Mutational analysis of a nanobody against a Devosia metal-sulfur cluster assembly factor

The target is a metal-sulfur cluster assembly factor from Devosia, possibly a single domain of it: MTFEPSIAPSLQPSLARVLDPEIGINIVDLGLVYLAQERDRHIDVQMTLTSRACPMGRLVIEEVRDQVASDFPAAVTVNIELVWDPPWNPDFINDAGRRALGRQPKGNS

The starting nanobody, numbered sequentially like the target, is: QVQLQESGGGLVQAGGSLRLSCAVSGIEFSENYMYWYRQAPGKQRELVAIITLYGRTDYADSAKGRFTISRDNTKNTVYLQMDNLKPEDTAVYYCNARRALGEYWGQGTQVTVSS

In silico complex, binder last:
């Protein structure tokens, strides 16, 4: 399956402020946002997590909702949908995300 | 120069409480997720609590219901209120700040819980 995310330019800066709290890199650069669009003041975001077992998934989704609602106060709805198809994989990380991973300190614990 | 300075550690009897503080300078505090980690002797450093930009919090299972993370962006400070302390909470507690590019650690503060 081919993965190509679709993120409206007006939404990208807002979404890029939200981090995966364990990795410390924003969810756009990690390739976690699959779709983000605004239409007639309805905002729809489809996103995933690095695994189904991610214990902080609700925290990430709630932070996305708060960030978007704050930046788009005229929005009628903000819908954040957790999706699992396609499953996330590290190839979805963009160049900025790969550079950020390369700059993190060594030592994983 | 970035500084994260923890304080508030010490010796406390089991069942007691402590409030840790971490004062942050040299970075834009409000743009950082803030974390508390701890490391007991001979163990790996473990996450204790997280607070996001918008104040969402999460806790390790061992801390849920007993510890509360909070932040004050006007004082550039993150807190960890620790209640009903147990000997197994004995560790060095570290403050950690993260944003899109950059991660910073404090030097840690010792918490010792006697039975």
């Amino acid at each position: 399956m081919t993965f190509e995310p679709s993120i409206a330019p007006s939404l990208q800066p807002s979404l890029a402020r939200v981090l995966d709290p364990e990795i410390g890199i924003n969810i756009v650069d990690l390739g976690l946002v699959y779709l983000a669009q605004e239409r007639d003041r309805h905002i729809d975001v489809q996103m995933t997590l690095t695994s189904r077992a991610c214990p902080m998934g609700r925290l990430v989704i709630e932070e996305v909702r708060d960030q978007v609602a704050s930046d788009f106060p005229a929005a009628v709805t903000v819908n954040i949908e957790l999706v699992w198809d396609p499953p996330w994989n590290p190839d979805f990380i963009n160049d900025a995300g790969r550079r950020a991973l390369g700059r993190q300190p060594k030592g994983n614990s | 120069q970035v500084q994260l300075q923890e304080s508030g550690g010490g010796l406390v009897q089991a069942g007691g409480s402590l409030r840790l503080s971490c004062a942050v300078s040299g970075i834009e505090f409000s743009e950082n997720y803030m974390y508390w980690y701890r490391q007991a002797p001979g163990k790996q450093r473990e996450l204790v609590a997280i607070i996001t930009l918008y104040g969402r919090t999460d806790y390790a299972d061992s801390a849920k219901g007993r510890f509360t993370i909070s932040r004050d962006n006007t004082k550039n400070t993150v807190y960890l209120q620790m209640d009903n302390l147990k000997p197994e909470d004995t560790a060095v507690y570290y403050c950690n700040a993260r944003r899109a590019l950059g991660e910073y650690w404090g030097q840690g503060t010792q918490v010792t819980v006697s039975s």

All structures and effects on binding are computed predictions, not measurements.

The first trial is p.Tyr33Asn/p.Arg98Leu. Binder Tyr33, in CDR1, rests against target Leu19 and hydrogen-bonds to its backbone, while Arg98, in CDR3, bonds to the backbone of target Pro21 and Glu22. The prediction is a large regression from the incumbent, the best design so far, which is kept until bettered. No reliable binding arrangement emerges, and neither mutation can be blamed alone.

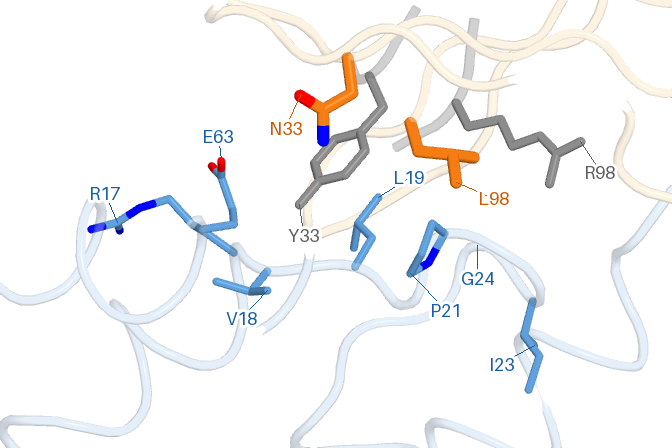
p.Tyr33Asn/p.Arg98Leu, with old side chains gray, new ones orange, and target residues including Leu19 and Pro21 blue. Here and below, any dashes link polar atoms that lie close in one sampled model; the text counts only contacts that most of the models share.

The next trial, p.Tyr54Gly/p.Asp58Glu, alters CDR2. Binder Tyr54 lies along target helix residues Glu63, Asp66, Gln67 and Ser70, hydrogen-bonding to the last two; Asp58 grazes target Pro55, Met56 and Leu59. Predicted affinity seems about the same, and the incumbent stays. Gly54 keeps a backbone bond to target Glu63, Glu58 meets target Met56, and binder Glu31 loses its salt bridge to target Arg17. The ring may be dispensable, or Glu58 may compensate.

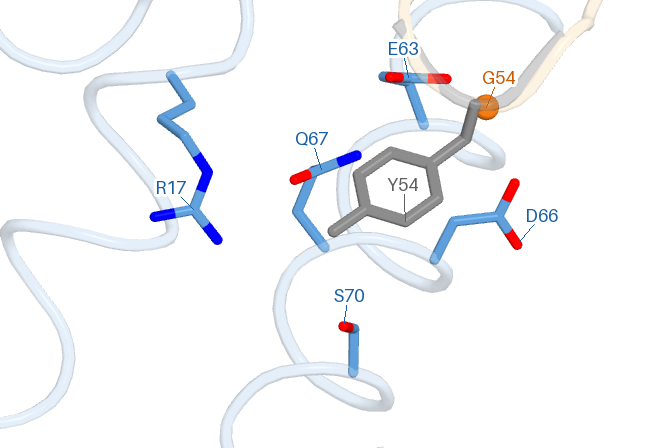
p.Tyr54Gly beside target Glu63, Asp66, Gln67 and Ser70.

In p.Tyr33Asp/p.Leu101Tyr, the binder exchanges the tyrosine on target Leu19 and a CDR3 leucine touching target Ala100. The pair is a large loss for modelled binding. The nanobody cannot be placed with confidence, which casts suspicion on the removal of Tyr33, shared with the first trial.

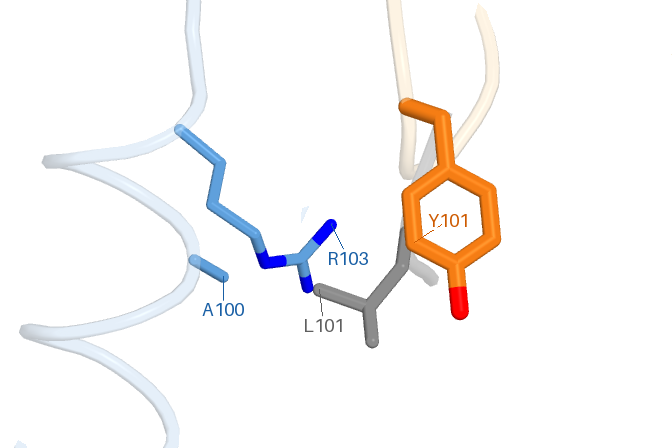
p.Leu101Tyr beside target Ala100 and Arg103.

The CDR2 pair p.Leu53His/p.Arg56Lys replaces a leucine whose backbone bonds to target Glu63 and an arginine salt-bridged to target Glu62 and Asp66. The computed result is a step back from the incumbent. The nanobody shifts, with His53 reaching target Arg17 and Leu19 and Lys56 keeping only the bridge to Asp66. Lysine may span the two carboxylates less well than arginine's broad guanidinium, though the histidine could equally be responsible.

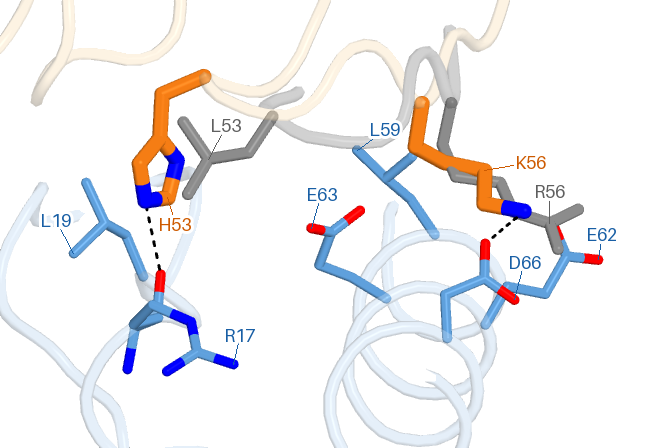
p.Leu53His/p.Arg56Lys among target Arg17, Leu19, Glu62, Glu63 and Asp66.

With p.Glu31Leu/p.Tyr54Gly, the CDR1 glutamate paired with target Arg17 changes alongside the tyrosine on the target helix. Predicted affinity is lower than the incumbent's. Leu31 finds no stable partner, Gly54 keeps only its backbone bond, and binder Leu53 settles against Arg17. Since Gly54 is tolerated in the second trial, the missing charge is a plausible cause.

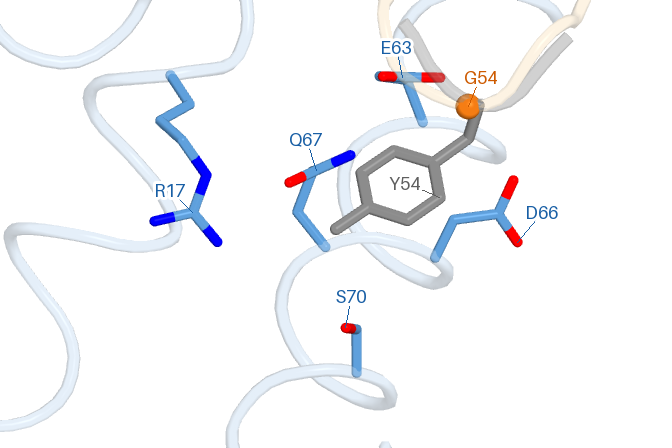
p.Tyr54Gly with target Arg17, Glu63, Asp66 and Gln67.

The trial of p.Leu53Val/p.Glu103Arg involves the leucine bonded through its backbone to target Glu63 and a CDR3 glutamate skimming target Pro105. It is a loss for predicted binding. Both new residues make the same contacts as the old, leaving the result unexplained.

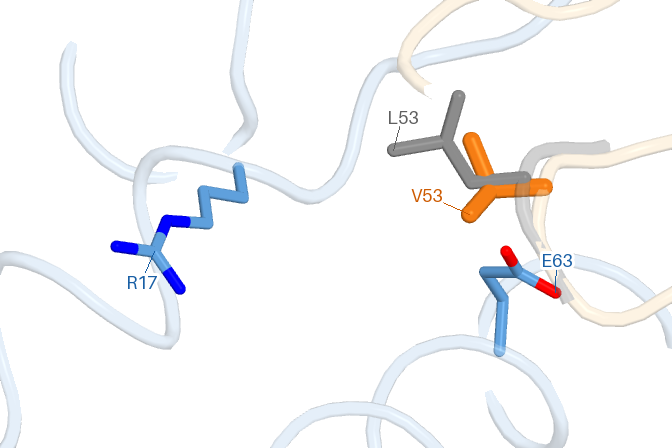
p.Leu53Val near target Arg17 and Glu63.

The single mutation p.Tyr33Phe keeps the ring that lies on target Leu19, without the hydroxyl. The model gives a large regression from the incumbent. No dependable complex forms, suggesting that the hydroxyl's bond to the Leu19 backbone anchors the nanobody in a way that aromatic packing alone cannot.

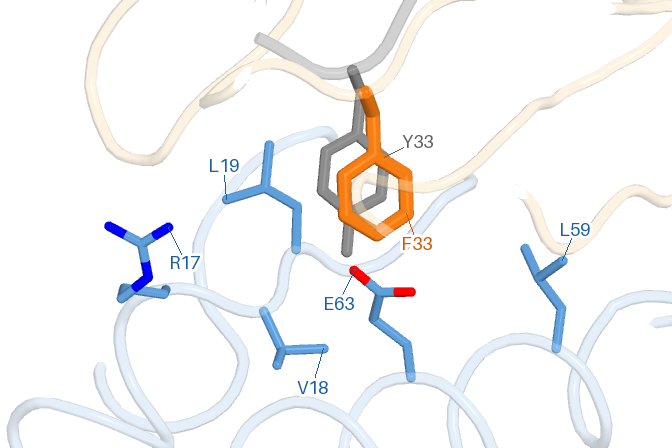
p.Tyr33Phe near target Arg17, Val18 and Leu19.

Next, p.Tyr33Gln/p.Glu103Gly changes the same tyrosine and the binder glutamate near target Pro105. Expected affinity is far below the incumbent's. The binding arrangement is again uncertain; glutamine can donate a hydrogen bond, but presumably lacks tyrosine's reach and rigidity.

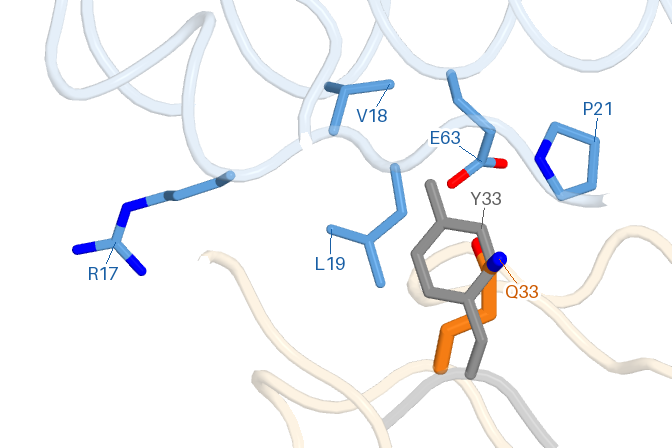
p.Tyr33Gln near target Leu19 and Pro21.

In CDR3, p.Arg98Tyr/p.Arg99Met replaces the arginine bonded to target Pro21 and Glu22, and its neighbour, which brushes target Leu19 and Gly24. This is a large loss for computed binding, and no trustworthy placement results. Removing both positive charges near an acidic target loop may be the cause, as may the bulky ring.

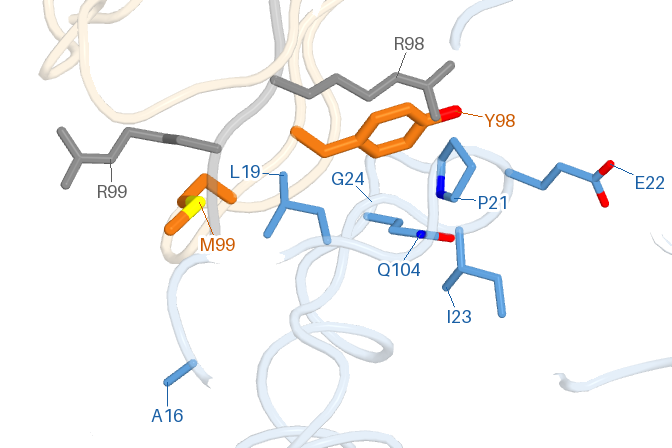
p.Arg98Tyr/p.Arg99Met along target Leu19, Pro21, Glu22 and Gly24.

On its own, p.Glu31Lys reverses the charge of the binder residue salt-bridged to target Arg17. The prediction is a regression from the incumbent. Lys31 sits close to Arg17, so repulsion probably replaces attraction, and a new contact between binder Leu53 and Arg17 does not make up the difference.

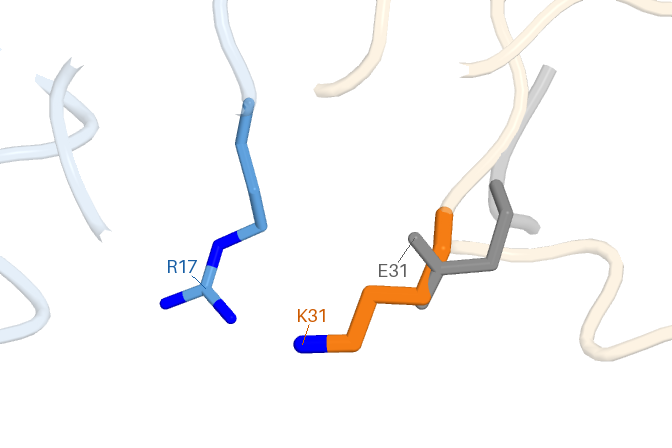
p.Glu31Lys beside target Arg17.

The combination p.Tyr54Thr/p.Arg98Lys changes the tyrosine on the target helix and the arginine bonded to target Pro21 and Glu22. Predicted affinity is far higher, and this variant becomes the incumbent. Thr54 hydrogen-bonds to target Glu63 and Asp66 while still touching Gln67. Lys98 only skims the target loop, and binder Leu53 gains contact with target Arg17. A short hydroxyl-bearing side chain plausibly suits the helix carboxylates, although the two mutations' contributions cannot be separated.

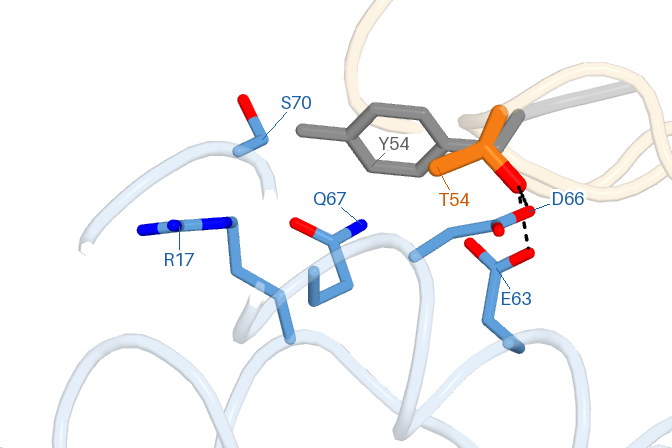
p.Tyr54Thr beside target Glu63, Asp66, Gln67 and Ser70.

On this background, p.Ala100Gln alters a CDR3 alanine joined backbone to backbone with target Gly24. It is a gain for predicted binding and is carried forward. Binder Gln100 lies against target Ile25 and Ala100 and hydrogen-bonds to target Asn26 and Asp29. Its amide, both donor and acceptor, apparently engages polar groups that alanine cannot reach.

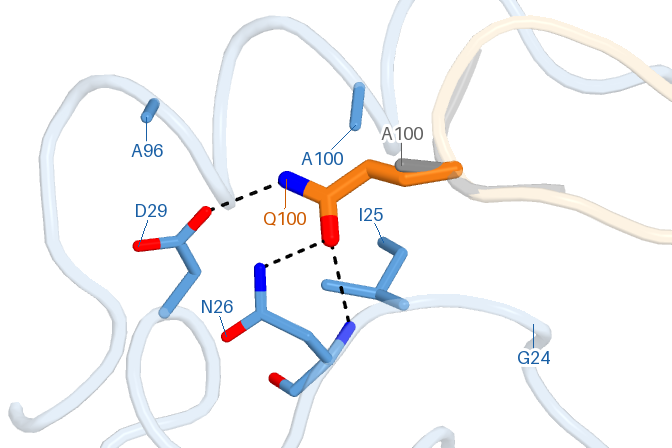
p.Ala100Gln among target Gly24, Ile25, Asn26 and Asp29.

The trial of p.Tyr33Asn/p.Leu101Ile revisits the tyrosine on target Leu19, together with a leucine now just grazing target Arg103. The computed outcome is a large regression from the incumbent. Asn33 scarcely reaches target Leu19 and Pro21, and Ile101 remains peripheral. The lost bond to the Leu19 backbone is again the likely reason.

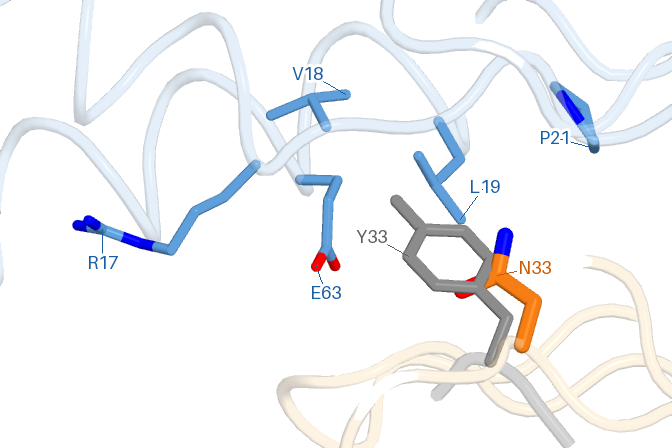
p.Tyr33Asn near target Leu19 and Pro21.

In p.Tyr35His/p.Leu101Trp, the same leucine changes with a CDR1 tyrosine that rests on target Pro21 and bonds to its backbone. Modelled affinity is lower than the incumbent's. His35 hardly meets Pro21, Trp101 spreads over target Ala96, Ala100 and Arg103, and binder Gln100 moves its packing from target Ile25 to Asn26. Histidine may be too short to keep the bond, a loss the added tryptophan surface seemingly does not repay.

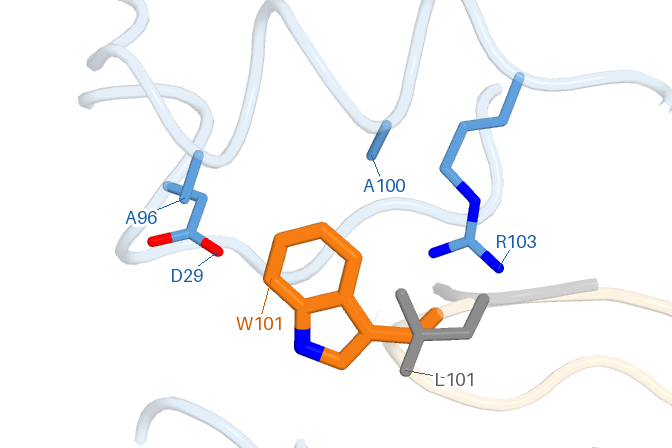
p.Leu101Trp beside target Ala96, Ala100 and Arg103.

The pair p.Glu31Lys/p.Gln100Ala changes the partner of target Arg17 and reverts the glutamine bonded to target Asn26 and Asp29. It is a loss for expected binding. Lys31 merely brushes target Leu19, while binder Ala100 touches target Ile25 and Ala100 without the amide's bonds. Both probably contribute, given the single mutations at these positions.

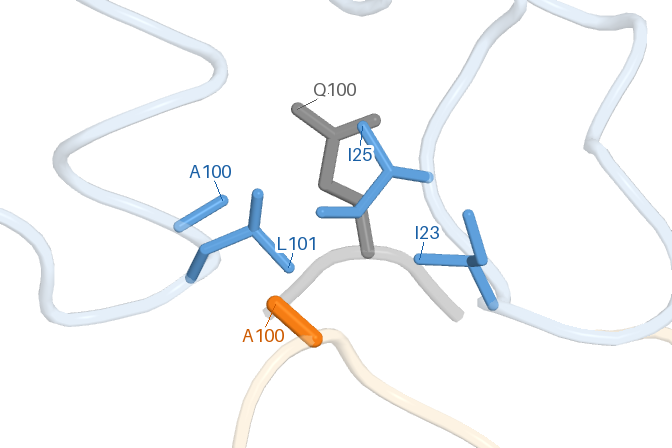
p.Gln100Ala near target Ile23, Ile25 and Ala100, with the old binder superimposed on the new pose.

Within CDR3, p.Leu101Gly/p.Gly102Glu replaces the leucine grazing target Arg103 and a glycine with no lasting target contact. The prediction is an improvement on the incumbent, and both mutations are kept. Gly101 touches the target only lightly and Glu102 has no steady partner. However, binder Lys98 and Arg99 now press against target Gly24 and Leu19 respectively, and Gln100 trades packing against target Ala100 for Asn26. The benefit may therefore be indirect, through a better-seated loop.

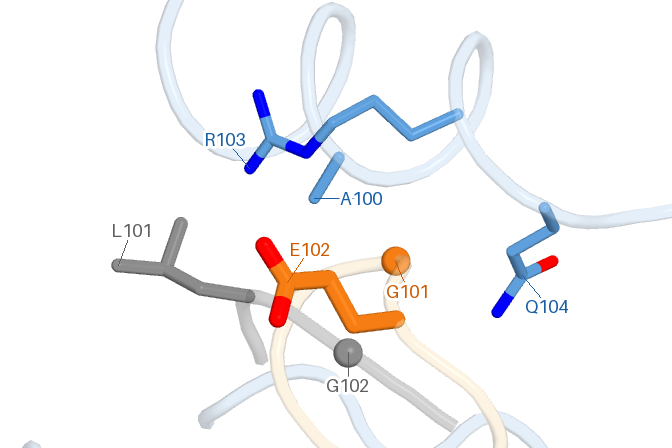
p.Leu101Gly/p.Gly102Glu near target Ala100, Arg103 and Gln104, with the old binder superimposed on the new pose.

In CDR2, p.Thr52Ile/p.Asp58Gln alters two residues lying against target Leu59, of which the threonine also hydrogen-bonds to target Glu63. Predicted affinity falls below the incumbent's. Ile52 preserves the packing but not the bond, and binder Thr54 loses its backbone bond to Glu63. New contacts, including those of Gln58 with target Pro55 and Met56, apparently fail to offset a looser hold on the helix.

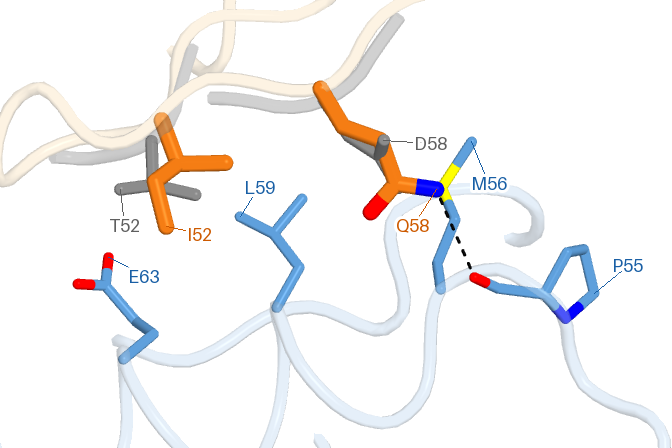
p.Thr52Ile/p.Asp58Gln among target Pro55, Met56, Leu59 and Glu63.

The trial of p.Thr54Ile/p.Asp58Gly changes the threonine bonded to target Glu63 and Asp66 and the aspartate on target Leu59. It is a large loss for modelled binding. Ile54 touches both acidic residues without bonding, Gly58 hardly reaches Leu59, and binder Leu53 loses its backbone bond to Glu63. Covering carboxylates with a nonpolar group is probably costly, though Gly58 may share the blame.

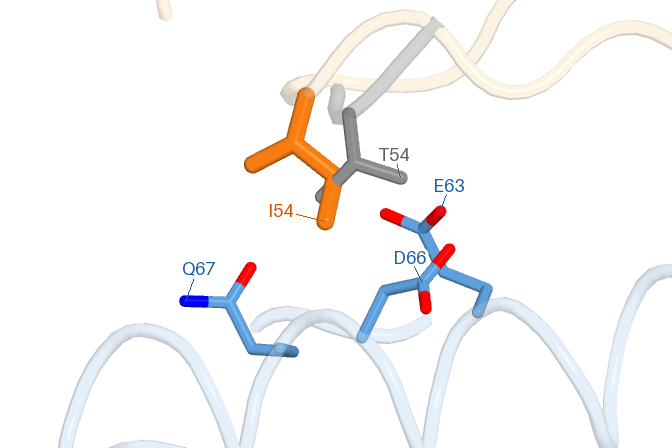
p.Thr54Ile beside target Glu63, Asp66 and Gln67.

The best design overall, p.Tyr54Thr/p.Arg98Lys/p.Ala100Gln/p.Leu101Gly/p.Gly102Glu, has a confidently modelled interface and is predicted to bind far better than the starting nanobody: QVQLQESGGGLVQAGGSLRLSCAVSGIEFSENYMYWYRQAPGKQRELVAIITLTGRTDYADSAKGRFTISRDNTKNTVYLQMDNLKPEDTAVYYCNAKRQGEEYWGQGTQVTVSS

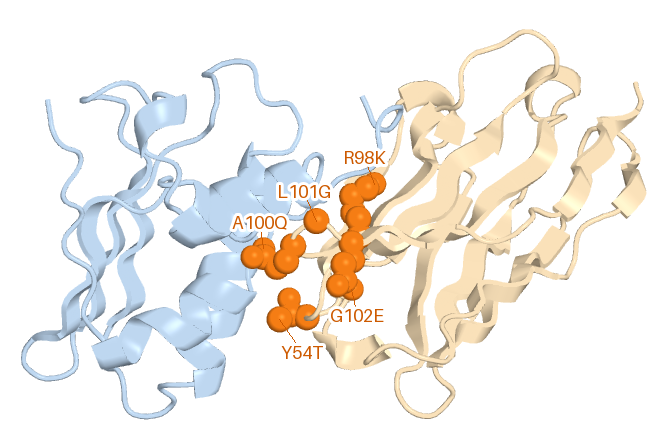
The final complex, with the target pale blue, the binder pale orange and side chains that differ from the start as orange spheres.

The predictions favor a binder that hydrogen-bonds to both the target loop from Leu19 to Asn26 and the acidic helix around Glu63. At the loop, they call for tyrosine at binder position 33, probably tyrosine at 35, and glutamine at 100. At the helix, they favor small hydroxyl-bearing residues at binder positions 52 and 54, accompanied by Leu53 and Arg56, although this evidence comes from paired mutations. The same caution applies to Lys98 and to Gly101 with Glu102 in CDR3.

The predictions argue against replacing binder Tyr33, even with phenylalanine, and against a positive charge at position 31, facing target Arg17. More tentatively, they disfavor bulky nonpolar residues at binder positions 52 and 54 and uncharged ones at 98. Extra packing at the edge of the interface appears to be a poor exchange for a well-placed hydrogen bond.